# Editing a minibinder against bacterial Cu-Zn superoxide dismutase

Our target is a bacterial Cu-Zn superoxide dismutase.

Target sequence: MNCLQFDSKTKRSLNRVLKPAFAILFTSVLLQNSALANVNVEMHQVTKSGQGQLLGTITLTENDHGVVFSPNLKGLTPGQHGFHVHQFASCEPKKKGDKVVPGGAAGGHFDPKASEHHDSPWGDGHLGDLPALYVNESGQAKSPVLAPRLTLEKLKQHAVMIHEGSDNYADKPKPLGGGGKRVACGVIE

Starting binder: MDLLEAFLRGDFDELAPLLRPSVGEDRFAEAMRFAQEAAHSGENPGDAVVKKAREMGLDDDVVIQLMLQIAVYLRHRQYRRRSAAQ

Every structure and binding effect here, however plausible, is computed rather than measured.

## I64Y and V72Y

We begin on the binder's helix 5, where I64 rests against target Y134, and V72 against target W122 and Y169. The variant with both tyrosines is predicted to bind far less strongly than the start, our current lead. No reliable pose emerges. Perhaps the rings are too bulky, though we can't single out either.

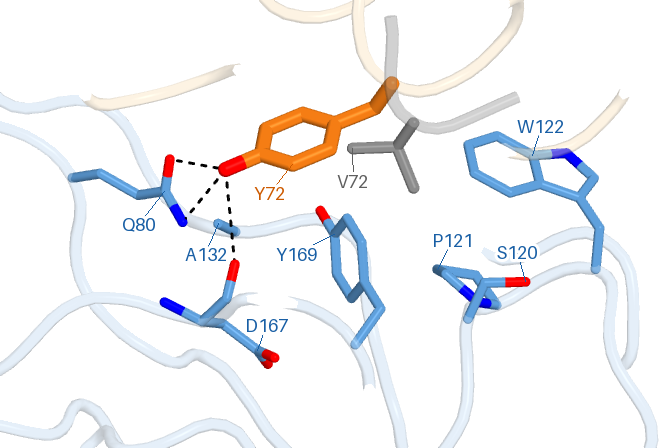
Binder edit V72Y near target W122 and Y169, with the old side chain gray, the new one orange and target residues blue. In every panel, a dashed line is a polar contact in that particular model; the discussion ignores those that don't recur across predictions.

## L18I, V72T and Y73H

L18, in helix 2, has no lasting target contact, while V72 and Y73 both touch target W122. With these edits included, the binder is predicted to underperform the current lead. H73 keeps W122, but T72 reaches only target Y169, and binder Q69 loses several contacts as the pose moves. More polar side chains may suit this aromatic patch poorly.

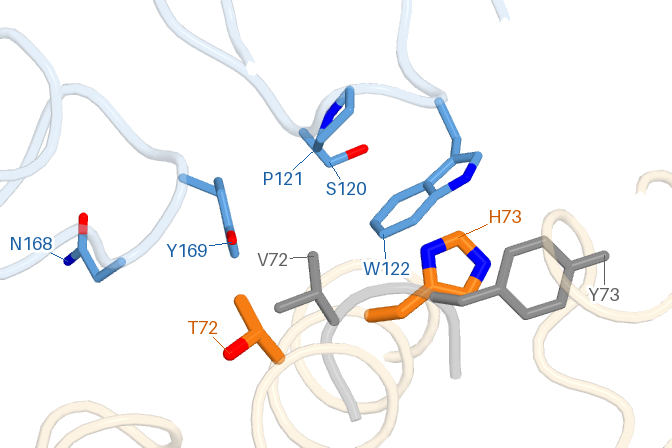
V72T and Y73H near target W122 and Y169.

## D61N and L68T

On helix 5, D61 lies against target Y134 and N136, and hydrogen-bonds to N136 and, through its backbone, S143. L68 grazes target Q80 and A132. Should both edits be made, predicted recognition deteriorates. N61 keeps the aspartate's contacts, while T68 settles against Q80, which loses its hydrogen bonds to binder N44 and D47. That rearrangement may contribute.

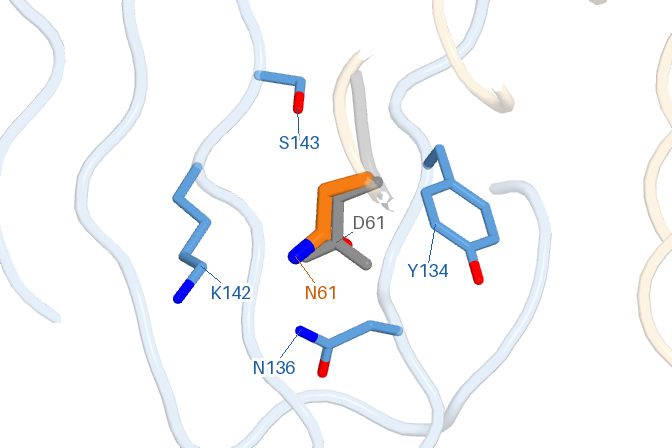
D61N with target Y134, N136, K142 and S143.

## L18I and Q65R

Here L18I is paired with an edit to Q65, which hydrogen-bonds to the backbone of target A132 and Y134 and touches Y134, S143 and V145. My read: a loss in predicted affinity. I18 stays uninvolved, and R65 merely leans on target S143 and P144. The bonds to target Q80 go too. Glutamine's amide can both donate and accept hydrogen bonds, which likely suits exposed backbone better than arginine does.

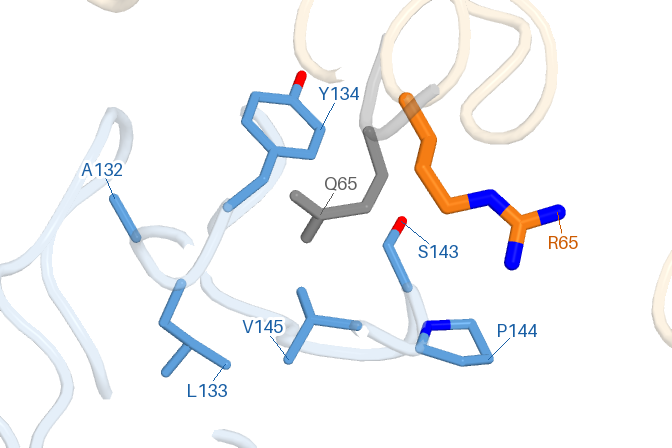
Q65R with target A132, Y134, S143 and P144.

## V62I and L68K

V62, also on helix 5, brushes target S143, and L68 brushes Q80 and A132. This design is expected to bind much less avidly than the current lead. I62 changes little. K68 hydrogen-bonds to target Q80 and the A132 backbone, but the pose moves and binder Q65 loses its original backbone bonds. The lysine may be displacing better interactions.

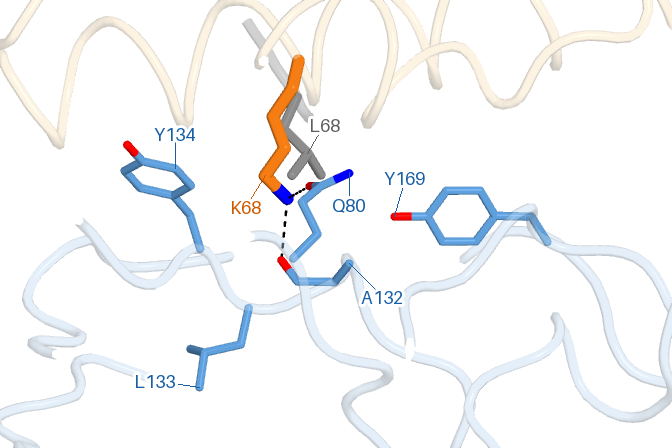
L68K with target Q80, A132 and Y134.

## D61V, L68K and V72F

These edits span helix 5: D61 by target N136, L68 by Q80, and V72 on W122 and Y169. Should they be adopted, we expect the target to be held far more weakly. The design finds no dependable pose. Lost polarity, added charge and extra bulk are all suspects.

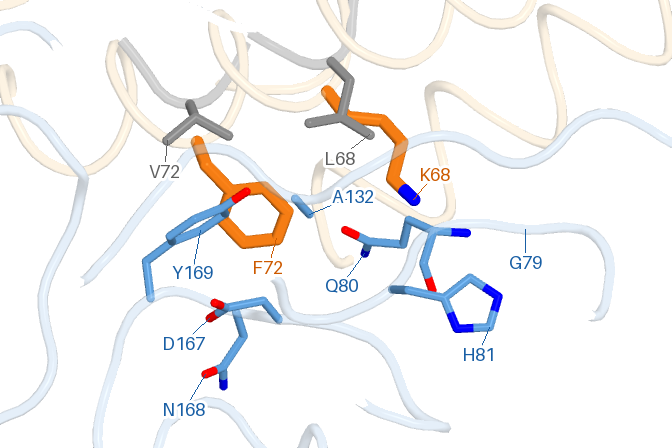
V72F and L68K, laid onto the earlier design's pose, near target Q80, A132 and Y169.

## N44Y, Q69N and R80E

The binder's loop residue N44 hydrogen-bonds to target Q80, S166 and the D167 backbone. On helix 5, Q69 touches target P131 and V145 and bonds to the P144 and L146 backbone, while R80 skims target G123. This variant is predicted to bind less strongly than the current lead. In a shifted pose, Y44 lies on target N168 and Y169 without those hydrogen bonds, the shorter N69 hardly reaches the target, and E80 has no lasting contact. The losses at 44 and 69 could each matter.

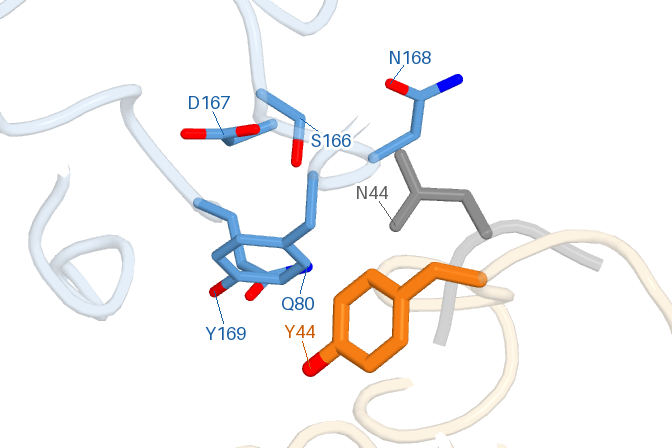
N44Y with target Q80, S166, D167, N168 and Y169.

## R54A, D61F and L68I

R54, on helix 4, forms a salt bridge with target E137, D61 bonds to target N136, and L68 just reaches Q80 and A132. With these edits, the binder is expected to fall far behind the current lead. The pose moves, the salt bridge disappears, and F61 keeps Y134 and S143 but loses N136. I68 still only grazes Q80. Removing neighboring polar anchors is a plausible cause.

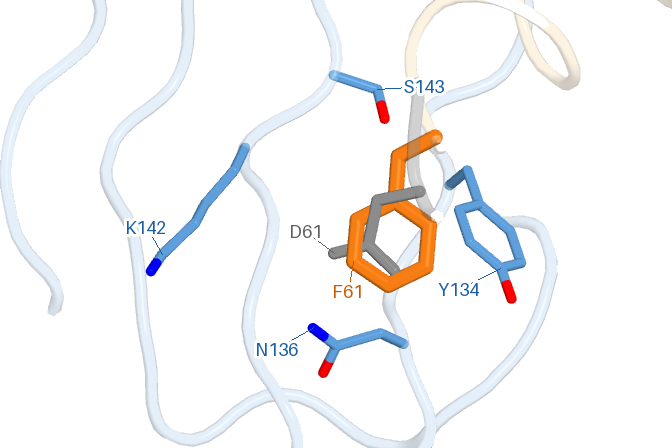
D61F with target Y134, N136 and S143.

## Q69M, H76Y and Y79E

Further along helix 5, Q69 contacts target P131 and P144 through L146. H76 bonds to target S120 and the W122 backbone, and Y79 has no lasting partner. Should these edits be made, predicted recognition improves, so we carry all three forward as the current lead.

The pose adjusts. M69 gives up the hydrogen bonds but stays on P131 and V145, nonpolar residues that should suit methionine. Y76 drops S120, keeps W122 and adds contact with target G123, while E79 stays free. Better packing may explain the gain, but no edit is isolated.

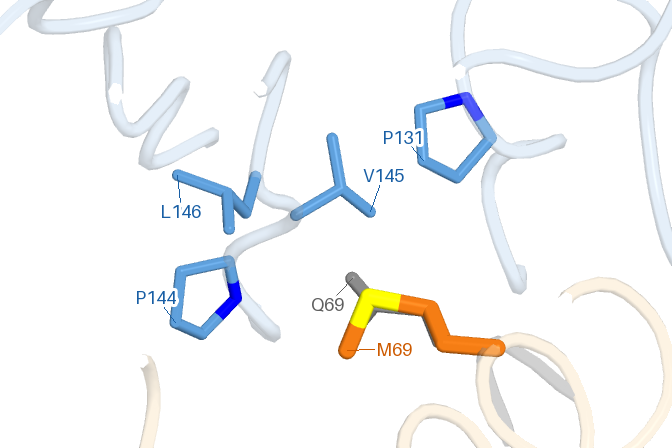
Q69M with target P131, P144, V145 and L146.

## D47S and Y76N

In the current lead, D47 on helix 4 hydrogen-bonds to target Q80 and S166, and Y76 covers target W122 and G123. My read here: a large loss in predicted affinity. No convincing pose appears. Both replacements are shorter and may not reach their partners.

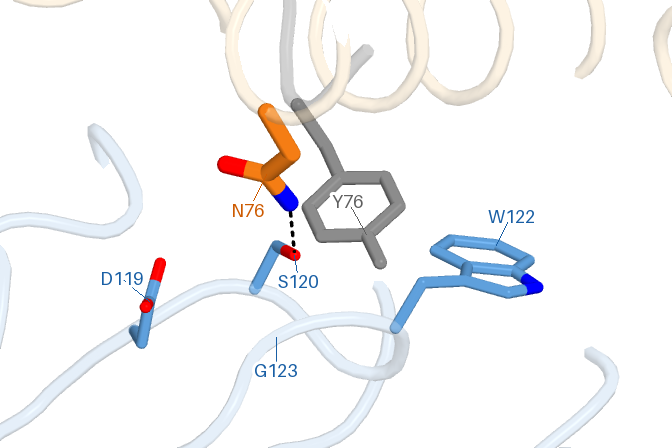
Y76N near target S120, W122 and G123.

## R54L and D61A

We return to R54, paired with target E137, and D61, bonded to target N136. This design is expected to bind far less avidly than the current lead. Its pose is unresolved. Neither new side chain can form a salt bridge or hydrogen bond, which again suggests this patch needs polar partners.

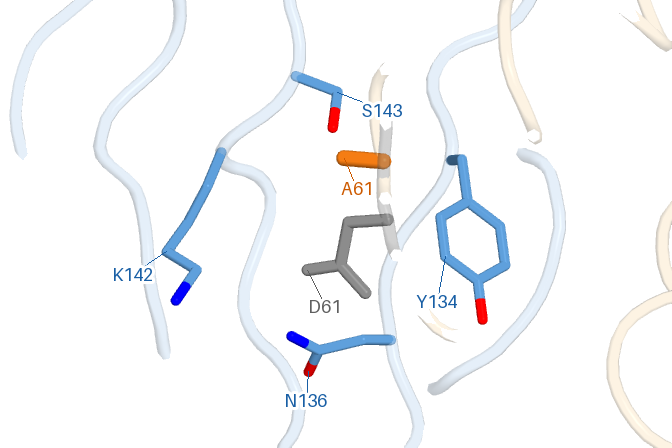
D61A, laid onto the earlier design's pose, near target Y134, N136 and S143.

## D2N and L68F

D2, at the binder's N-terminus, just touches target H65, and L68 now rests on target Y134. Should both edits be adopted, the modelled grip is much weaker. N2 has no lasting contact, and F68 trades Y134 for target Q80, A132 and Y169 as the pose moves. The ring may be wedging the helix out of place.

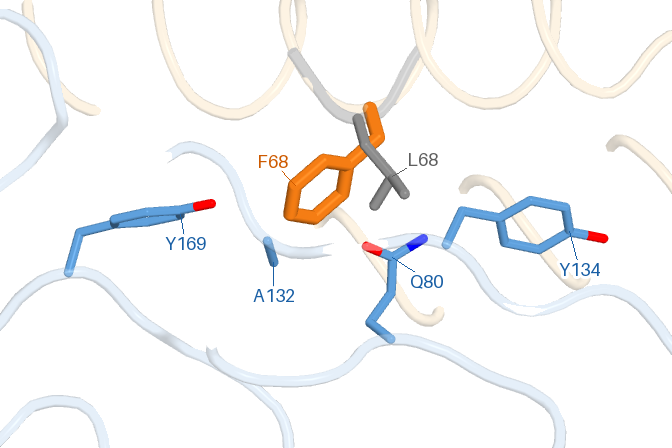
L68F with target Q80, A132, Y134 and Y169.

## L8A and F12W

Neither L8 in helix 1 nor F12 in helix 2 consistently touches the target. The variant is predicted to bind about as strongly as the current lead, which we keep. The pose moves, but neither new residue engages, which would explain the indifference.

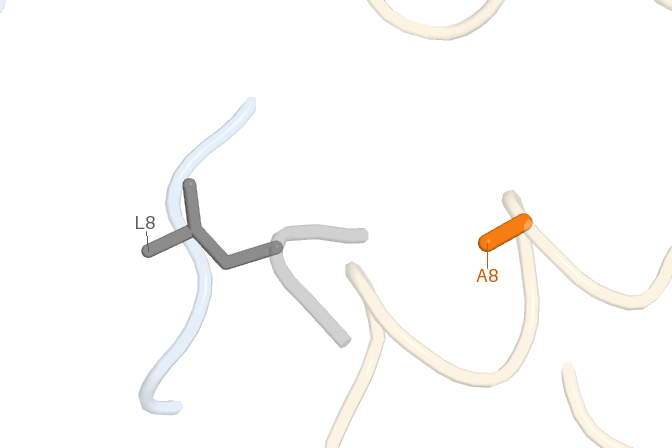
L8A, with the old binder laid onto the new pose and no target residue close enough to draw.

## D47E and Y73F

D47 bonds to target Q80 and S166, and Y73 leans on target W122. With these edits, the binder is predicted to track the current lead closely, and we leave them behind. In a shifted pose, E47 keeps only S166, F73 stays on W122, and binder M69 picks up target L146. The ring at 73 seems to manage without its hydroxyl.

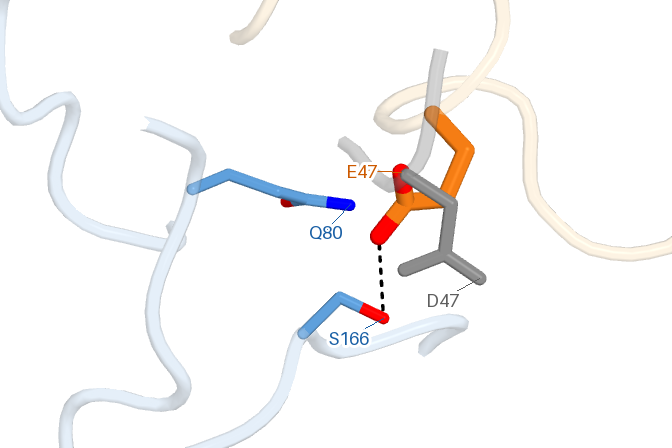
D47E with target Q80 and S166.

## S41R and V72A

S41, in helix 3, has no lasting contact, while V72 sits against target W122 and Y169. Should both edits be made, predicted recognition improves, and this design becomes the current lead.

R41 stays free, and A72 keeps both aromatic partners. The pose shifts: binder N44 loses target S166, but F7 on helix 1 gains target V68, P144 and V145. A smaller residue at 72 may let the binder seat better, consistent with the tyrosine and phenylalanine designs, though R41 could contribute.

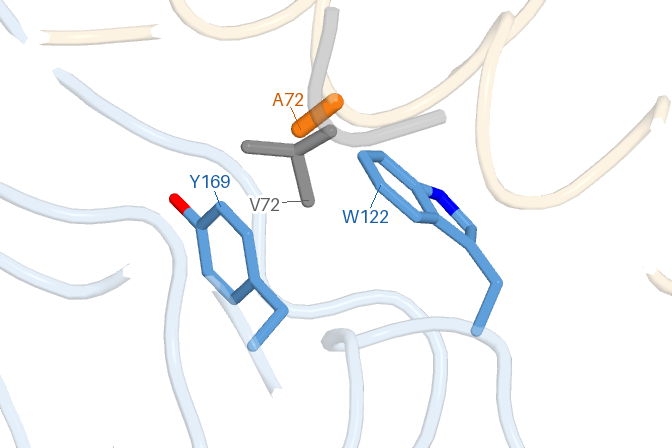
V72A with target W122 and Y169, the old binder laid onto the new pose.

## R9H, P21D and D59G

R9, on helix 1, now lies against target H65 and bonds to it through its own backbone. P21 in helix 2 and D59 in a loop lack lasting contacts. My read: no real difference in predicted affinity, so the current lead stays. Although the pose moves, H9 preserves both interactions and the other two remain uninvolved. Histidine apparently offers H65 enough surface.

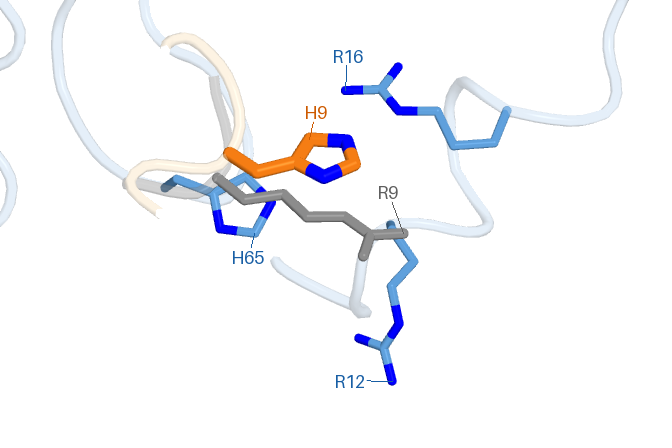
R9H with target R12, R16 and H65.

## F7L, R9T and L68M

F7 nestles against target V68, P144, V145 and L146, R9 against H65, and L68 against Y134. This design is expected to bind far less avidly than the current lead. M68 spreads onto target Q80 and A132, the pose shifts, and L7 and T9 both disengage. Binder L8 loses target N63, and F12 loses W122. Losing this N-terminal foothold is a likely cause.

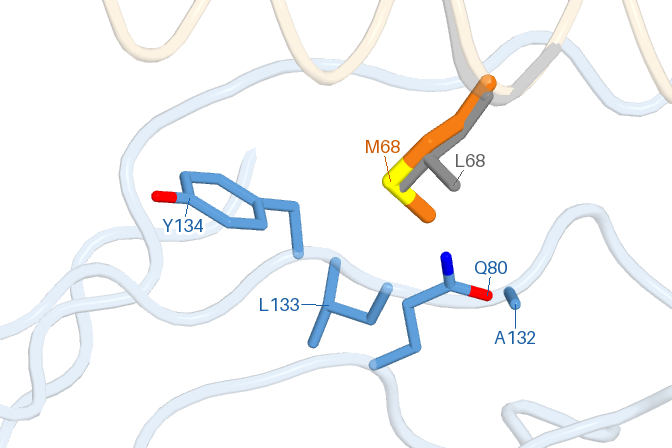
L68M with target Q80, A132 and Y134.

## R9T and L68M

Now F7 is left in place, and we edit only R9, on target H65, and L68, on target Y134. Should this pair be adopted, the target is expected to be held far more weakly than by the current lead. T9 again loses H65, M68 again spreads toward Q80, and F7 loses most of its contacts in the altered pose. So the predicted drop doesn't require F7L, though we can't separate the other two edits.

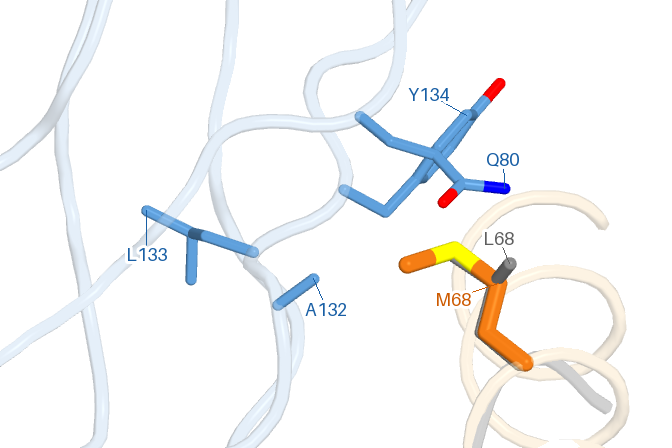
L68M with target Q80, A132, L133 and Y134.

## What this target wants

The best design overall carries S41R, Q69M, V72A, H76Y and Y79E. It is predicted to bind far better than the start, with a confidently modelled interface.

Final binder: MDLLEAFLRGDFDELAPLLRPSVGEDRFAEAMRFAQEAAHRGENPGDAVVKKAREMGLDDDVVIQLMLMIAAYLRYRQERRRSAAQ

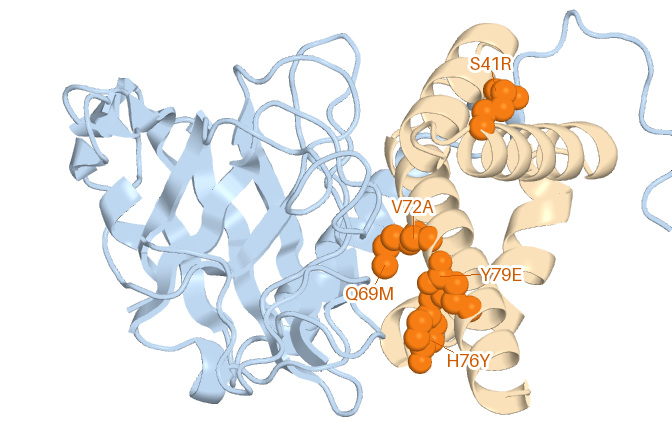
The final complex, with the target pale blue, the binder pale orange and side chains that differ from the start as orange spheres.

The predictions favor an interface carried by helix 5, though every design combines edits, so single-position preferences are inferences. At one end, they favor D61 facing target N136, Q65 bonding to target backbone, and the nonpolar I64 and L68 on target Y134. Further along, they favor methionine at 69 for target P131 and V145, a small residue at 72, and aromatic rings at 73 and 76 for target W122.

In support, they favor a polar N44 and an acid at 47 near target Q80 and S166, V50 on target Y134, and R54 opposite target E137. Helix 1 adds F7 on a nonpolar patch, and arginine or histidine at 9 against target H65.

They argue against rings at 72, arginine at 65, stripping polarity from 54 and 61, and replacing L68, since every design that does so is predicted to bind worse, even when it makes new contacts.